Mutations in a minibinder designed against CheW

The target is the chemotaxis protein CheW from Pseudomonadota.

Target sequence: MTDLIATQRSAASVSPTVAEPAQYLTFMLGGEAFAIGILSIKEIIEYQGLTTVPMMPECVRGVINLRGAVVPVIDLQARLGRRSSEVTKRTCIVIVEVQGEDERQVVGVVVDVVNEVLEIAPADIEPAPTFGARIRTDFIAGMGKVRGKFVILLDVDTVLAIADELIGRAGAAHEPAVALT

Starting binder: DEEEEEDEDGAFFVRIMRRVARSHYRYYFRRLRRRGLSDEEAEEEAMELAAERFGAERFFFYMFGD

In silico complex, binder last:
Amino acid sequence: MTDLIATQRSAASVSPTVAEPAQYLTFMLGGEAFAIGILSIKEIIEYQGLTTVPMMPECVRGVINLRGAVVPVIDLQARLGRRSSEVTKRTCIVIVEVQGEDERQVVGVVVDVVNEVLEIAPADIEPAPTFGARIRTDFIAGMGKVRGKFVILLDVDTVLAIADELIGRAGAAHEPAVALT
Amino acid sequence: DEEEEEDEDGAFFVRIMRRVARSHYRYYFRRLRRRGLSDEEAEEEAMELAAERFGAERFFFYMFGD
């Protein structure tokens, strides 16, 4: 039991330590390349108008109705402490599933452009810098080296940790039709 | 070897989502195989788990549609 827990903890910790390569979706934010683990992704959709929710943090763009479910949409640039993304024809919402307090939560994140899916071996992942980082280091799972360039691997569970409160507020504001009626 | 021009954005998103769906399937398949299921058993169970996660119609569209 302890060995299984330690193995899973290592695989789920700040950086991947499992021997198998993991796959990542790469995307752009403000001209920089970022990535999230592909197993967190449920869907990618084009950016469309959102329903705004009052008194939300600046990083919350609003909510969408995704096949009857209310899904909060977070401006990932703003969540990382940067200026909110500008919406263009290339803007996408990546729908991700993250671990909440008691159950998994579905959250959309705004990205400037989706690039591709890549495999990155653990040997090609370096730890986040311990100083000089312009992004909170607990948001960074590691630095992936891909074809001579670095991609910032995000820890989506940590980045989107506020989703529990957002989903509760989003659900109250825009309940799925079946549940409210 | 790709010759489609008109639906480049749509085809691009479907191609990405196909890789996402395949990655979920492969993740389940590998873990089931490590737990001792045969190839056939692991394939069937992994397909069901991945389909449940995406919704069966969307999962099969991504995996097998074009």

Nothing here was measured in the lab: the structures are predicted, and each mutation's effect is judged from a computed assessment of the interface.

The first variant has tyrosine in place of both Met17 and Ser23 in the binder's first helix. Met17 lies against the target's Glu43 and Ile44, while Ser23 hydrogen-bonds to the target's Gln23 and touches its Ile38. The variant ranks lower than the starting design, which stays as the baseline. The model cannot place it with confidence, so there are no new contacts to read. A large ring may be hard to fit where a serine sat, but either mutation could be responsible.

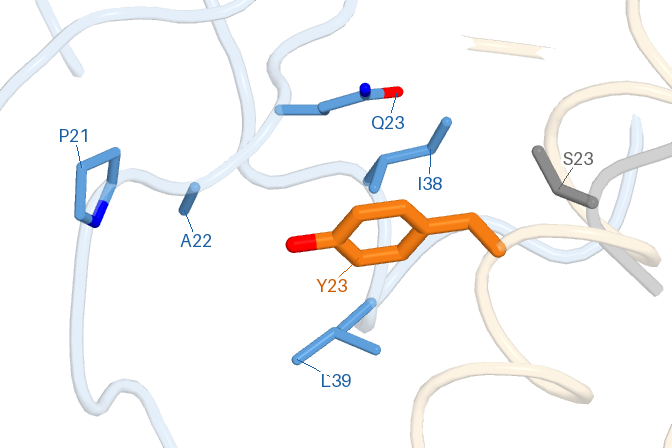
Tyrosine in place of Ser23 near the target's Gln23, Ile38 and Leu39, with the old side chain in gray, the new one in orange and target residues in blue. Here and below, any dashes link polar atoms that lie close in one sampled model; some don't hold up in repeat predictions, and the text doesn't count them.

Next come isoleucine in place of Phe54, in the binder's second helix, and tyrosine in place of Arg58, in its third. Phe54 rests on the target's Lys42. Arg58 forms a salt bridge with the target's Glu43 and lies against its Arg67, despite their shared charge. By the model, this variant is less likely to bind, and it has no reliable pose. Losing either the flat ring or the salt bridge could account for that.

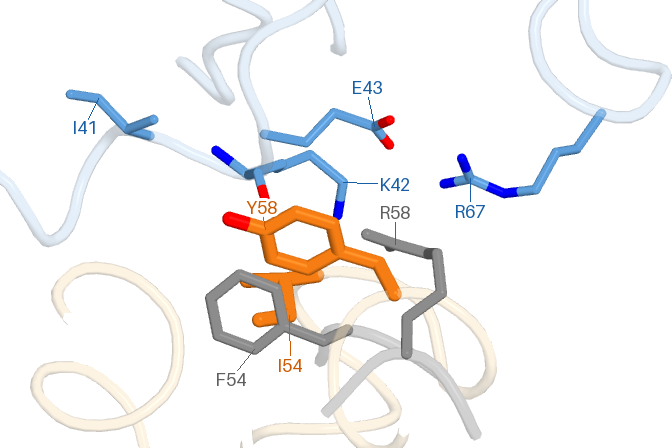
Isoleucine in place of Phe54 and tyrosine in place of Arg58, with the target's Ile41, Lys42, Glu43 and Arg67.

Another pair puts isoleucine in place of His24 and glutamine in place of Arg58. His24, in the first helix, touches the target's Leu39 and hydrogen-bonds to its backbone, while Arg58 pairs with the target's Glu43. The variant ranks lower, again without a trustworthy pose. Isoleucine has no side-chain hydrogen-bonding group and glutamine has no charge, so two polar interactions are at risk and their effects cannot be separated.

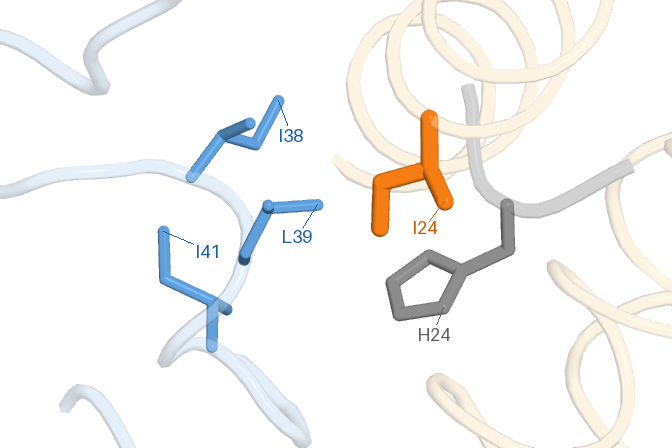
Isoleucine in place of His24, beside the target's Ile38, Leu39 and Ile41.

A single mutation then puts leucine in place of Phe12, a first-helix residue that lies against the target's Val114. The modelled interaction gets much stronger, and this variant becomes the baseline. Leu12 itself only grazes the target's Val114 and Asn115, but the binder's Phe13 and Ile16 now both reach Val114, with Ile16 giving up the target's Glu116. Farther off, the binder's Arg53 gains a hydrogen bond to the backbone of the target's Ser40. The smaller side chain probably lets the helix settle so that its neighbours fit better.

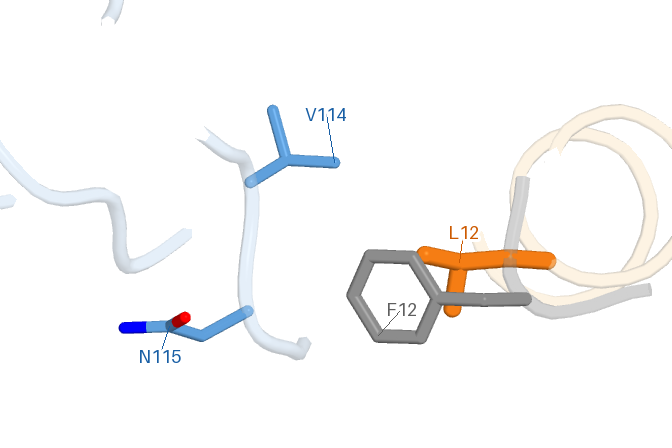
Leucine in place of Phe12, with the target's Val114 and Asn115.

On this new baseline comes glutamine in place of Arg30, which sits farther along the first helix and makes a salt bridge with the target's Glu20. The ranking is essentially unchanged, and the mutation is not kept. Gln30 just brushes Glu20, the binder shifts, and its Arg58 comes to rest against the target's Arg67. The lost salt bridge seems to be worth little, as is common for charge pairs open to water.

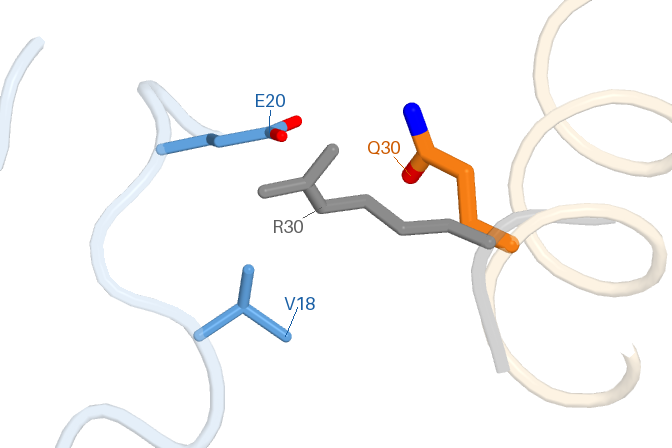
Glutamine in place of Arg30, with the target's Val18 and Glu20.

The next variant has isoleucine in place of Val20, which sits midway along the first helix against the target's Ile38 and Ile41. It is far less likely to bind, by the model, and no dependable pose emerges. Isoleucine keeps valine's hydrophobic, branched character and adds just one carbon, so the likely explanation is a snug site with no room to spare.

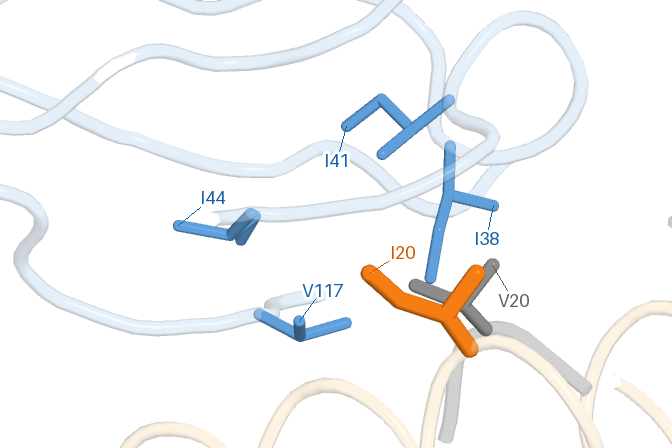
Isoleucine in place of Val20, among the target's Ile38, Ile41, Ile44 and Val117.

Aspartate in place of Arg53 reverses a charge in the second helix. This arginine hydrogen-bonds to the backbone of the target's Leu39, Ser40 and Ile41, forms a salt bridge with its Glu97, and sits near its positive Lys42. The modelled interaction holds about steady, so the baseline stands. Asp53 makes only a hydrogen bond from its own backbone to Lys42. The binder moves, bringing its Met17 against the target's Ile44, while its Arg58 meets the target's Arg67 and hydrogen-bonds to the backbone of Lys42. These gains, with a more suitable charge near the lysine, may offset the losses.

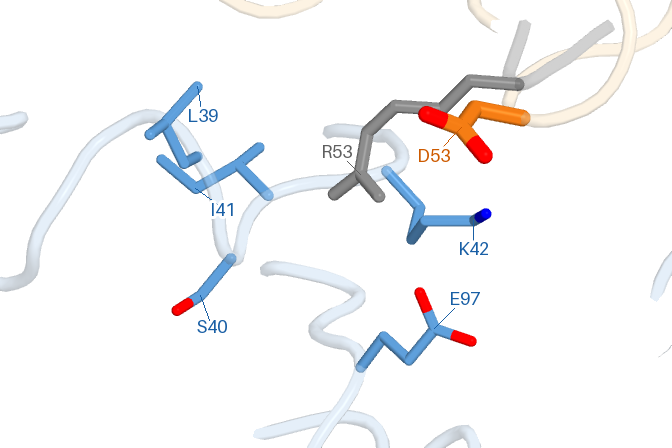
Aspartate in place of Arg53, with the target's Leu39, Ser40, Ile41, Lys42 and Glu97.

Phenylalanine in place of His24 is then combined with lysine in place of Arg53. Both original residues hydrogen-bond to the backbone of the target's Leu39, and Arg53 also reaches the adjoining backbone and the target's Glu97. This variant ranks far lower, and its placement is uncertain. Phenylalanine cannot make histidine's hydrogen bond, and lysine keeps the charge without arginine's broad hydrogen-bonding head. Either could matter.

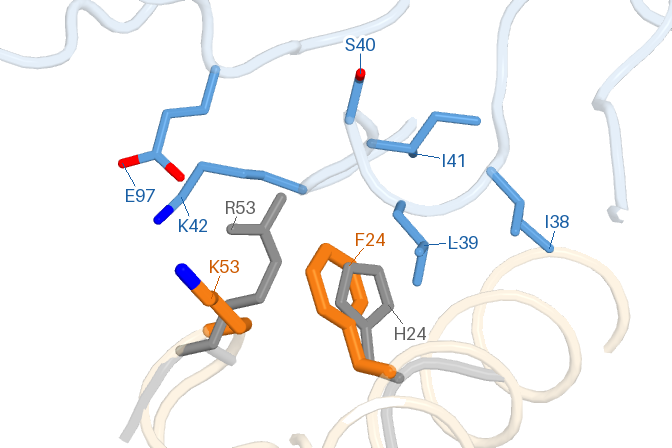
Phenylalanine in place of His24 and lysine in place of Arg53, laid onto the baseline's pose, with the target's Ile38 through Lys42 and Glu97.

Asparagine in place of Arg30 revisits the binder's salt bridge with the target's Glu20. By the model, the variant is about as likely to bind as the baseline, and it is set aside. Asn30 makes no lasting contact with the target, and the binder's Arg53 loses its bond to the target's Ser40. With two neutral replacements tolerated, the charge at position 30 looks dispensable.

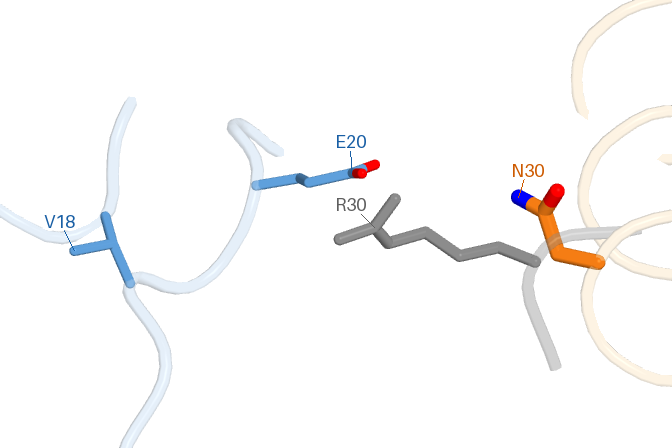
Asparagine in place of Arg30, with the target's Val18 and Glu20.

Arginine in place of Ala11 changes a first-helix residue that has no regular contact with the target. The variant ranks about level with the baseline and is not carried forward. Arg11 finds no partner either, which probably explains the indifference. The binder does shift and its Asp9 gains a salt bridge with the target's Arg90, to no evident benefit.

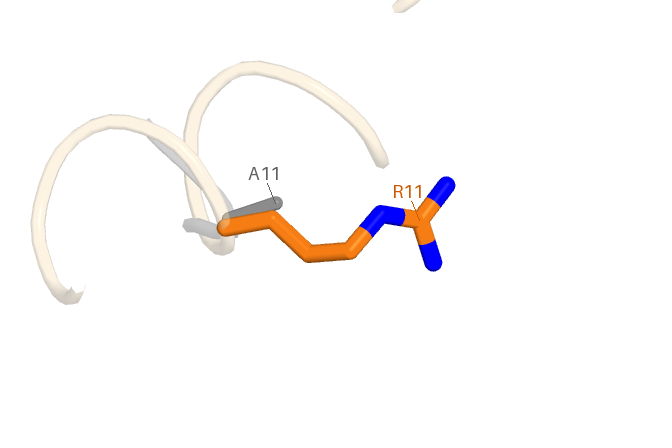
Arginine in place of Ala11, with no target residue close enough to be drawn.

Methionine in place of Phe54 alters the side chain resting on the target's Lys42. Here the modelled interaction gets weaker. Met54 keeps only a faint contact with the lysine, and the binder slides. Its Arg53 loses the backbone bonds to the target's Ser40 and Ile41 and approaches the target's positive Arg104, while its Arg58 meets the target's Arg67. A rigid ring probably supports the lysine's long side chain better than a flexible methionine does, steadying the neighbouring contacts too.

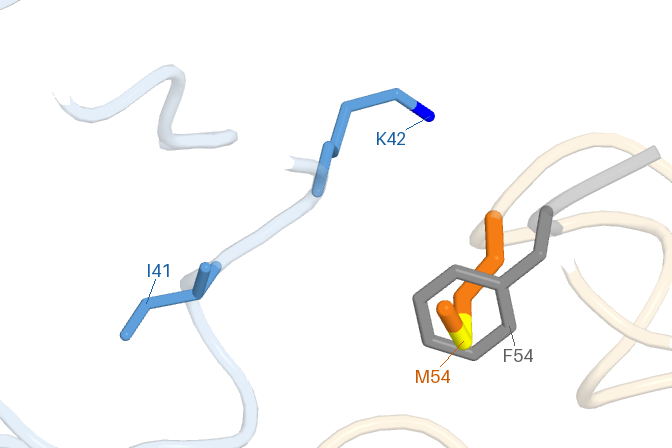
Methionine in place of Phe54, with the target's Ile41 and Lys42.

Phenylalanine in place of His24 returns, now with histidine in place of Arg34. His24 bonds to the backbone of the target's Leu39, whereas Arg34, also in the first helix, makes no persistent target contact. The result ranks far lower, with no pose to rely on. Phe24 is now common to two large losses, and its partner this time lies off the interface. That casts suspicion on the phenylalanine, although it has not been tried alone.

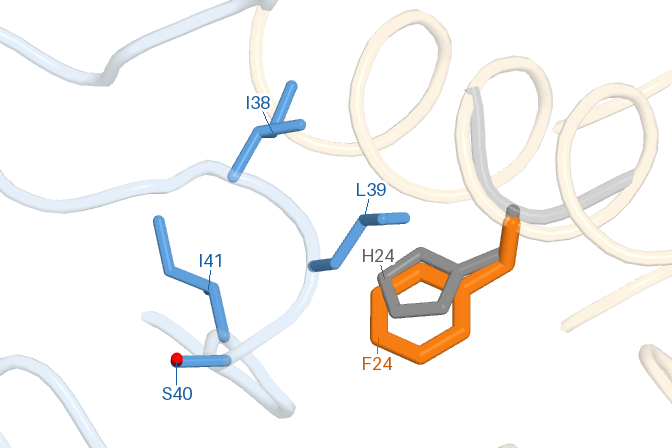
Phenylalanine in place of His24, laid onto the baseline's pose, with the target's Ile38, Leu39, Ser40 and Ile41.

Asparagine in place of Arg53 again replaces the side chain that reaches the target's Glu97 and its backbone from Leu39 to Ile41. The model finds this variant less likely to bind. Like aspartate, Asn53 makes only a backbone hydrogen bond to the target's Lys42, and the binder's Met17 and Arg58 again pick up the target's Ile44 and Arg67, respectively. It may fare worse than aspartate because it lacks a negative charge near the lysine, or because Arg58 does not gain its extra hydrogen bond.

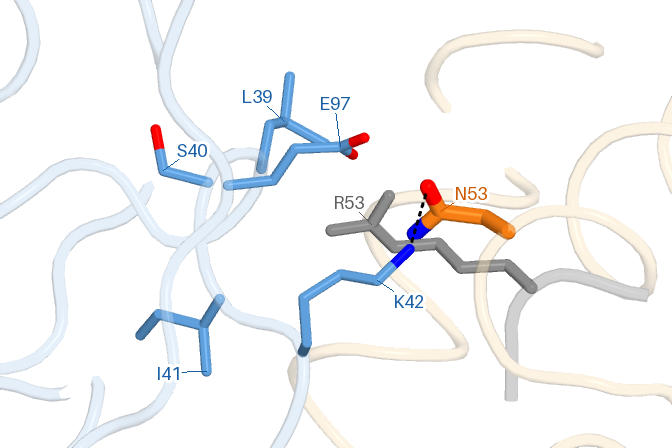
Asparagine in place of Arg53, with the target's Leu39, Ser40, Ile41, Lys42 and Glu97.

Two first-helix mutations follow, arginine in place of Phe13 and histidine in place of Tyr27. Phe13 covers the target's Ile44, Ile45, Glu46, Cys92 and Val114, and Tyr27 leans on its Leu39. The pair ranks higher and becomes the baseline. Arg13 stays against Ile44 and Glu46 and forms a salt bridge with the latter, while His27 keeps Leu39 and adds the target's Glu20. The binder's Met17 gains contact with Ile44, and its Arg53 loses the bond to the target's Ser40. Arginine plausibly suits a patch that is partly oily and partly acidic, but the credit cannot be assigned to either mutation.

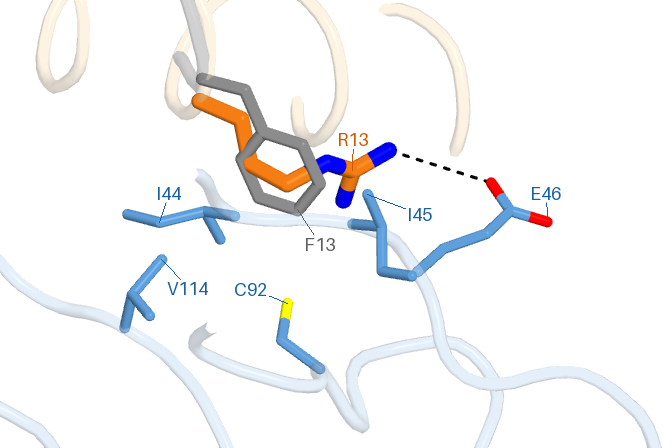
Arginine in place of Phe13, with the target's Ile44, Ile45, Glu46, Cys92 and Val114.

The next variant carries leucine in place of Arg31 and tyrosine in place of Phe54. Arg31, in the first helix, has no stable target contact, and Phe54 lies on the target's Lys42. The modelled interaction gets weaker. Leu31 remains clear of the target, while Tyr54 keeps Lys42 and adds a hydrogen bond to the backbone of the target's Ile41. These contacts do not explain the drop, which could come from either mutation.

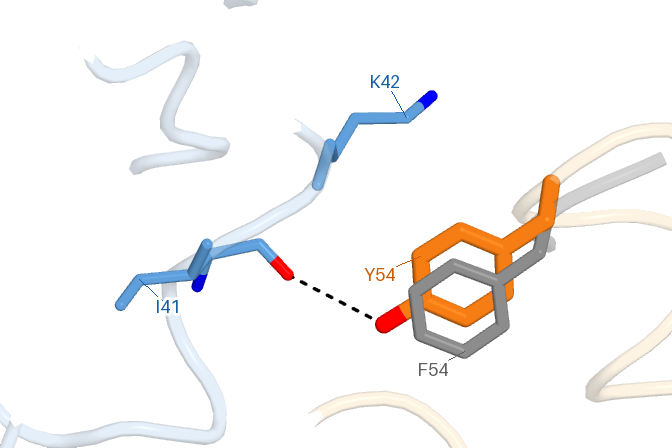
Tyrosine in place of Phe54, with the target's Ile41 and Lys42.

Arginine in place of His24 changes the residue that both touches the target's Leu39 and bonds to its backbone. This variant is more likely to bind, by the model, and takes over as the baseline. Arg24 keeps the hydrogen bond, though it no longer lies against Leu39, and the binder's Arg53 now rests on the target's Lys42. Since isoleucine and phenylalanine here appeared only in lower-ranking variants, the position seems to call for a hydrogen-bond donor, and arginine's reach may offer better geometry.

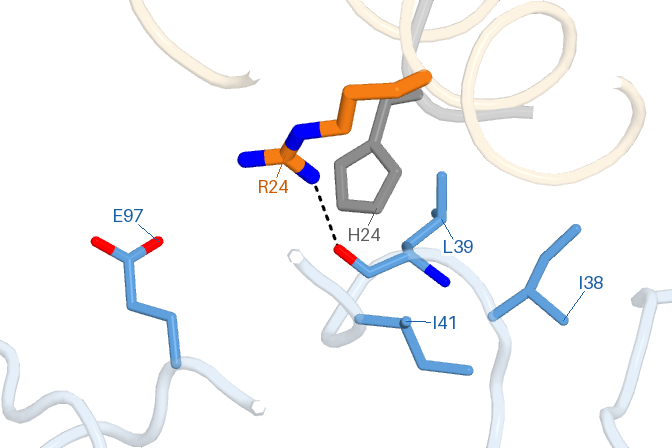
Arginine in place of His24, with the target's Ile38, Leu39, Ile41 and Glu97.

Arginine in place of Ala11 is tried again on this baseline, where the alanine still makes no consistent target contact. The ranking barely moves, and alanine stays. As before, Arg11 does not engage the target, so the position appears to contribute little.

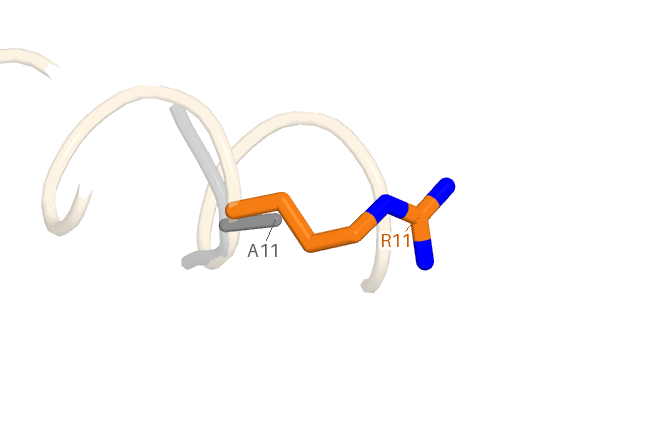
Arginine in place of Ala11, with the earlier binder laid onto the new pose and no target residue near enough to show.

The best design overall carries leucine in place of Phe12, arginine in place of Phe13, arginine in place of His24 and histidine in place of Tyr27. It ranks far higher than the starting design, and its interface is predicted with confidence.

Final binder: DEEEEEDEDGALRVRIMRRVARSRYRHYFRRLRRRGLSDEEAEEEAMELAAERFGAERFFFYMFGD

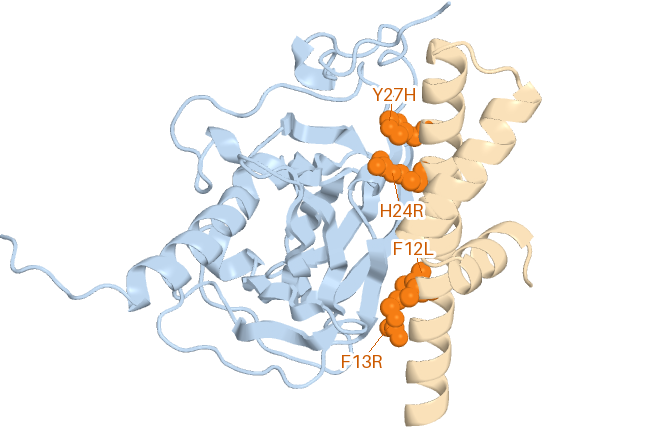
The whole final complex, with the target in pale blue, the binder in pale orange and the side chains that differ from the start as orange spheres.

The predictions favor a first helix that fits closely along a hydrophobic stretch of CheW. In the final model, the binder's Leu12 meets the target's Val114, its Ile16 covers the target's Leu25, Ile44, Val114 and Val117, and its Val20 sits against the target's Ile38 and Ile41. Modest aliphatic side chains suit this stretch, with leucine much preferred to phenylalanine at binder position 12 and valine to isoleucine at 20. The binder's Met17 and Ser23 are best left alone, since tyrosines at both together rank lower. Arg13 and His27 are favored as a pair, touching the target's Ile44 and Leu39, respectively, though the salt bridge from Arg13 to the target's Glu46 does not persist in the final model.

Around the target's Leu39 and Ser40, the predictions favor side chains that donate hydrogen bonds to the backbone. Arginine does best of those tried at binder position 24, where hydrophobic replacements look risky. At 53, arginine also pairs with the target's Glu97, and aspartate does about as well while asparagine does worse. Phenylalanine remains the choice at 54, against the target's Lys42, and arginine at 58, opposite its Glu43, although 58 was only ever changed alongside another position. Binder positions 11 and 30 tolerate the substitutions tried. What the predictions mainly warn against is extra bulk in the hydrophobic stretch and the loss of a hydrogen-bond donor beside the target's Leu39.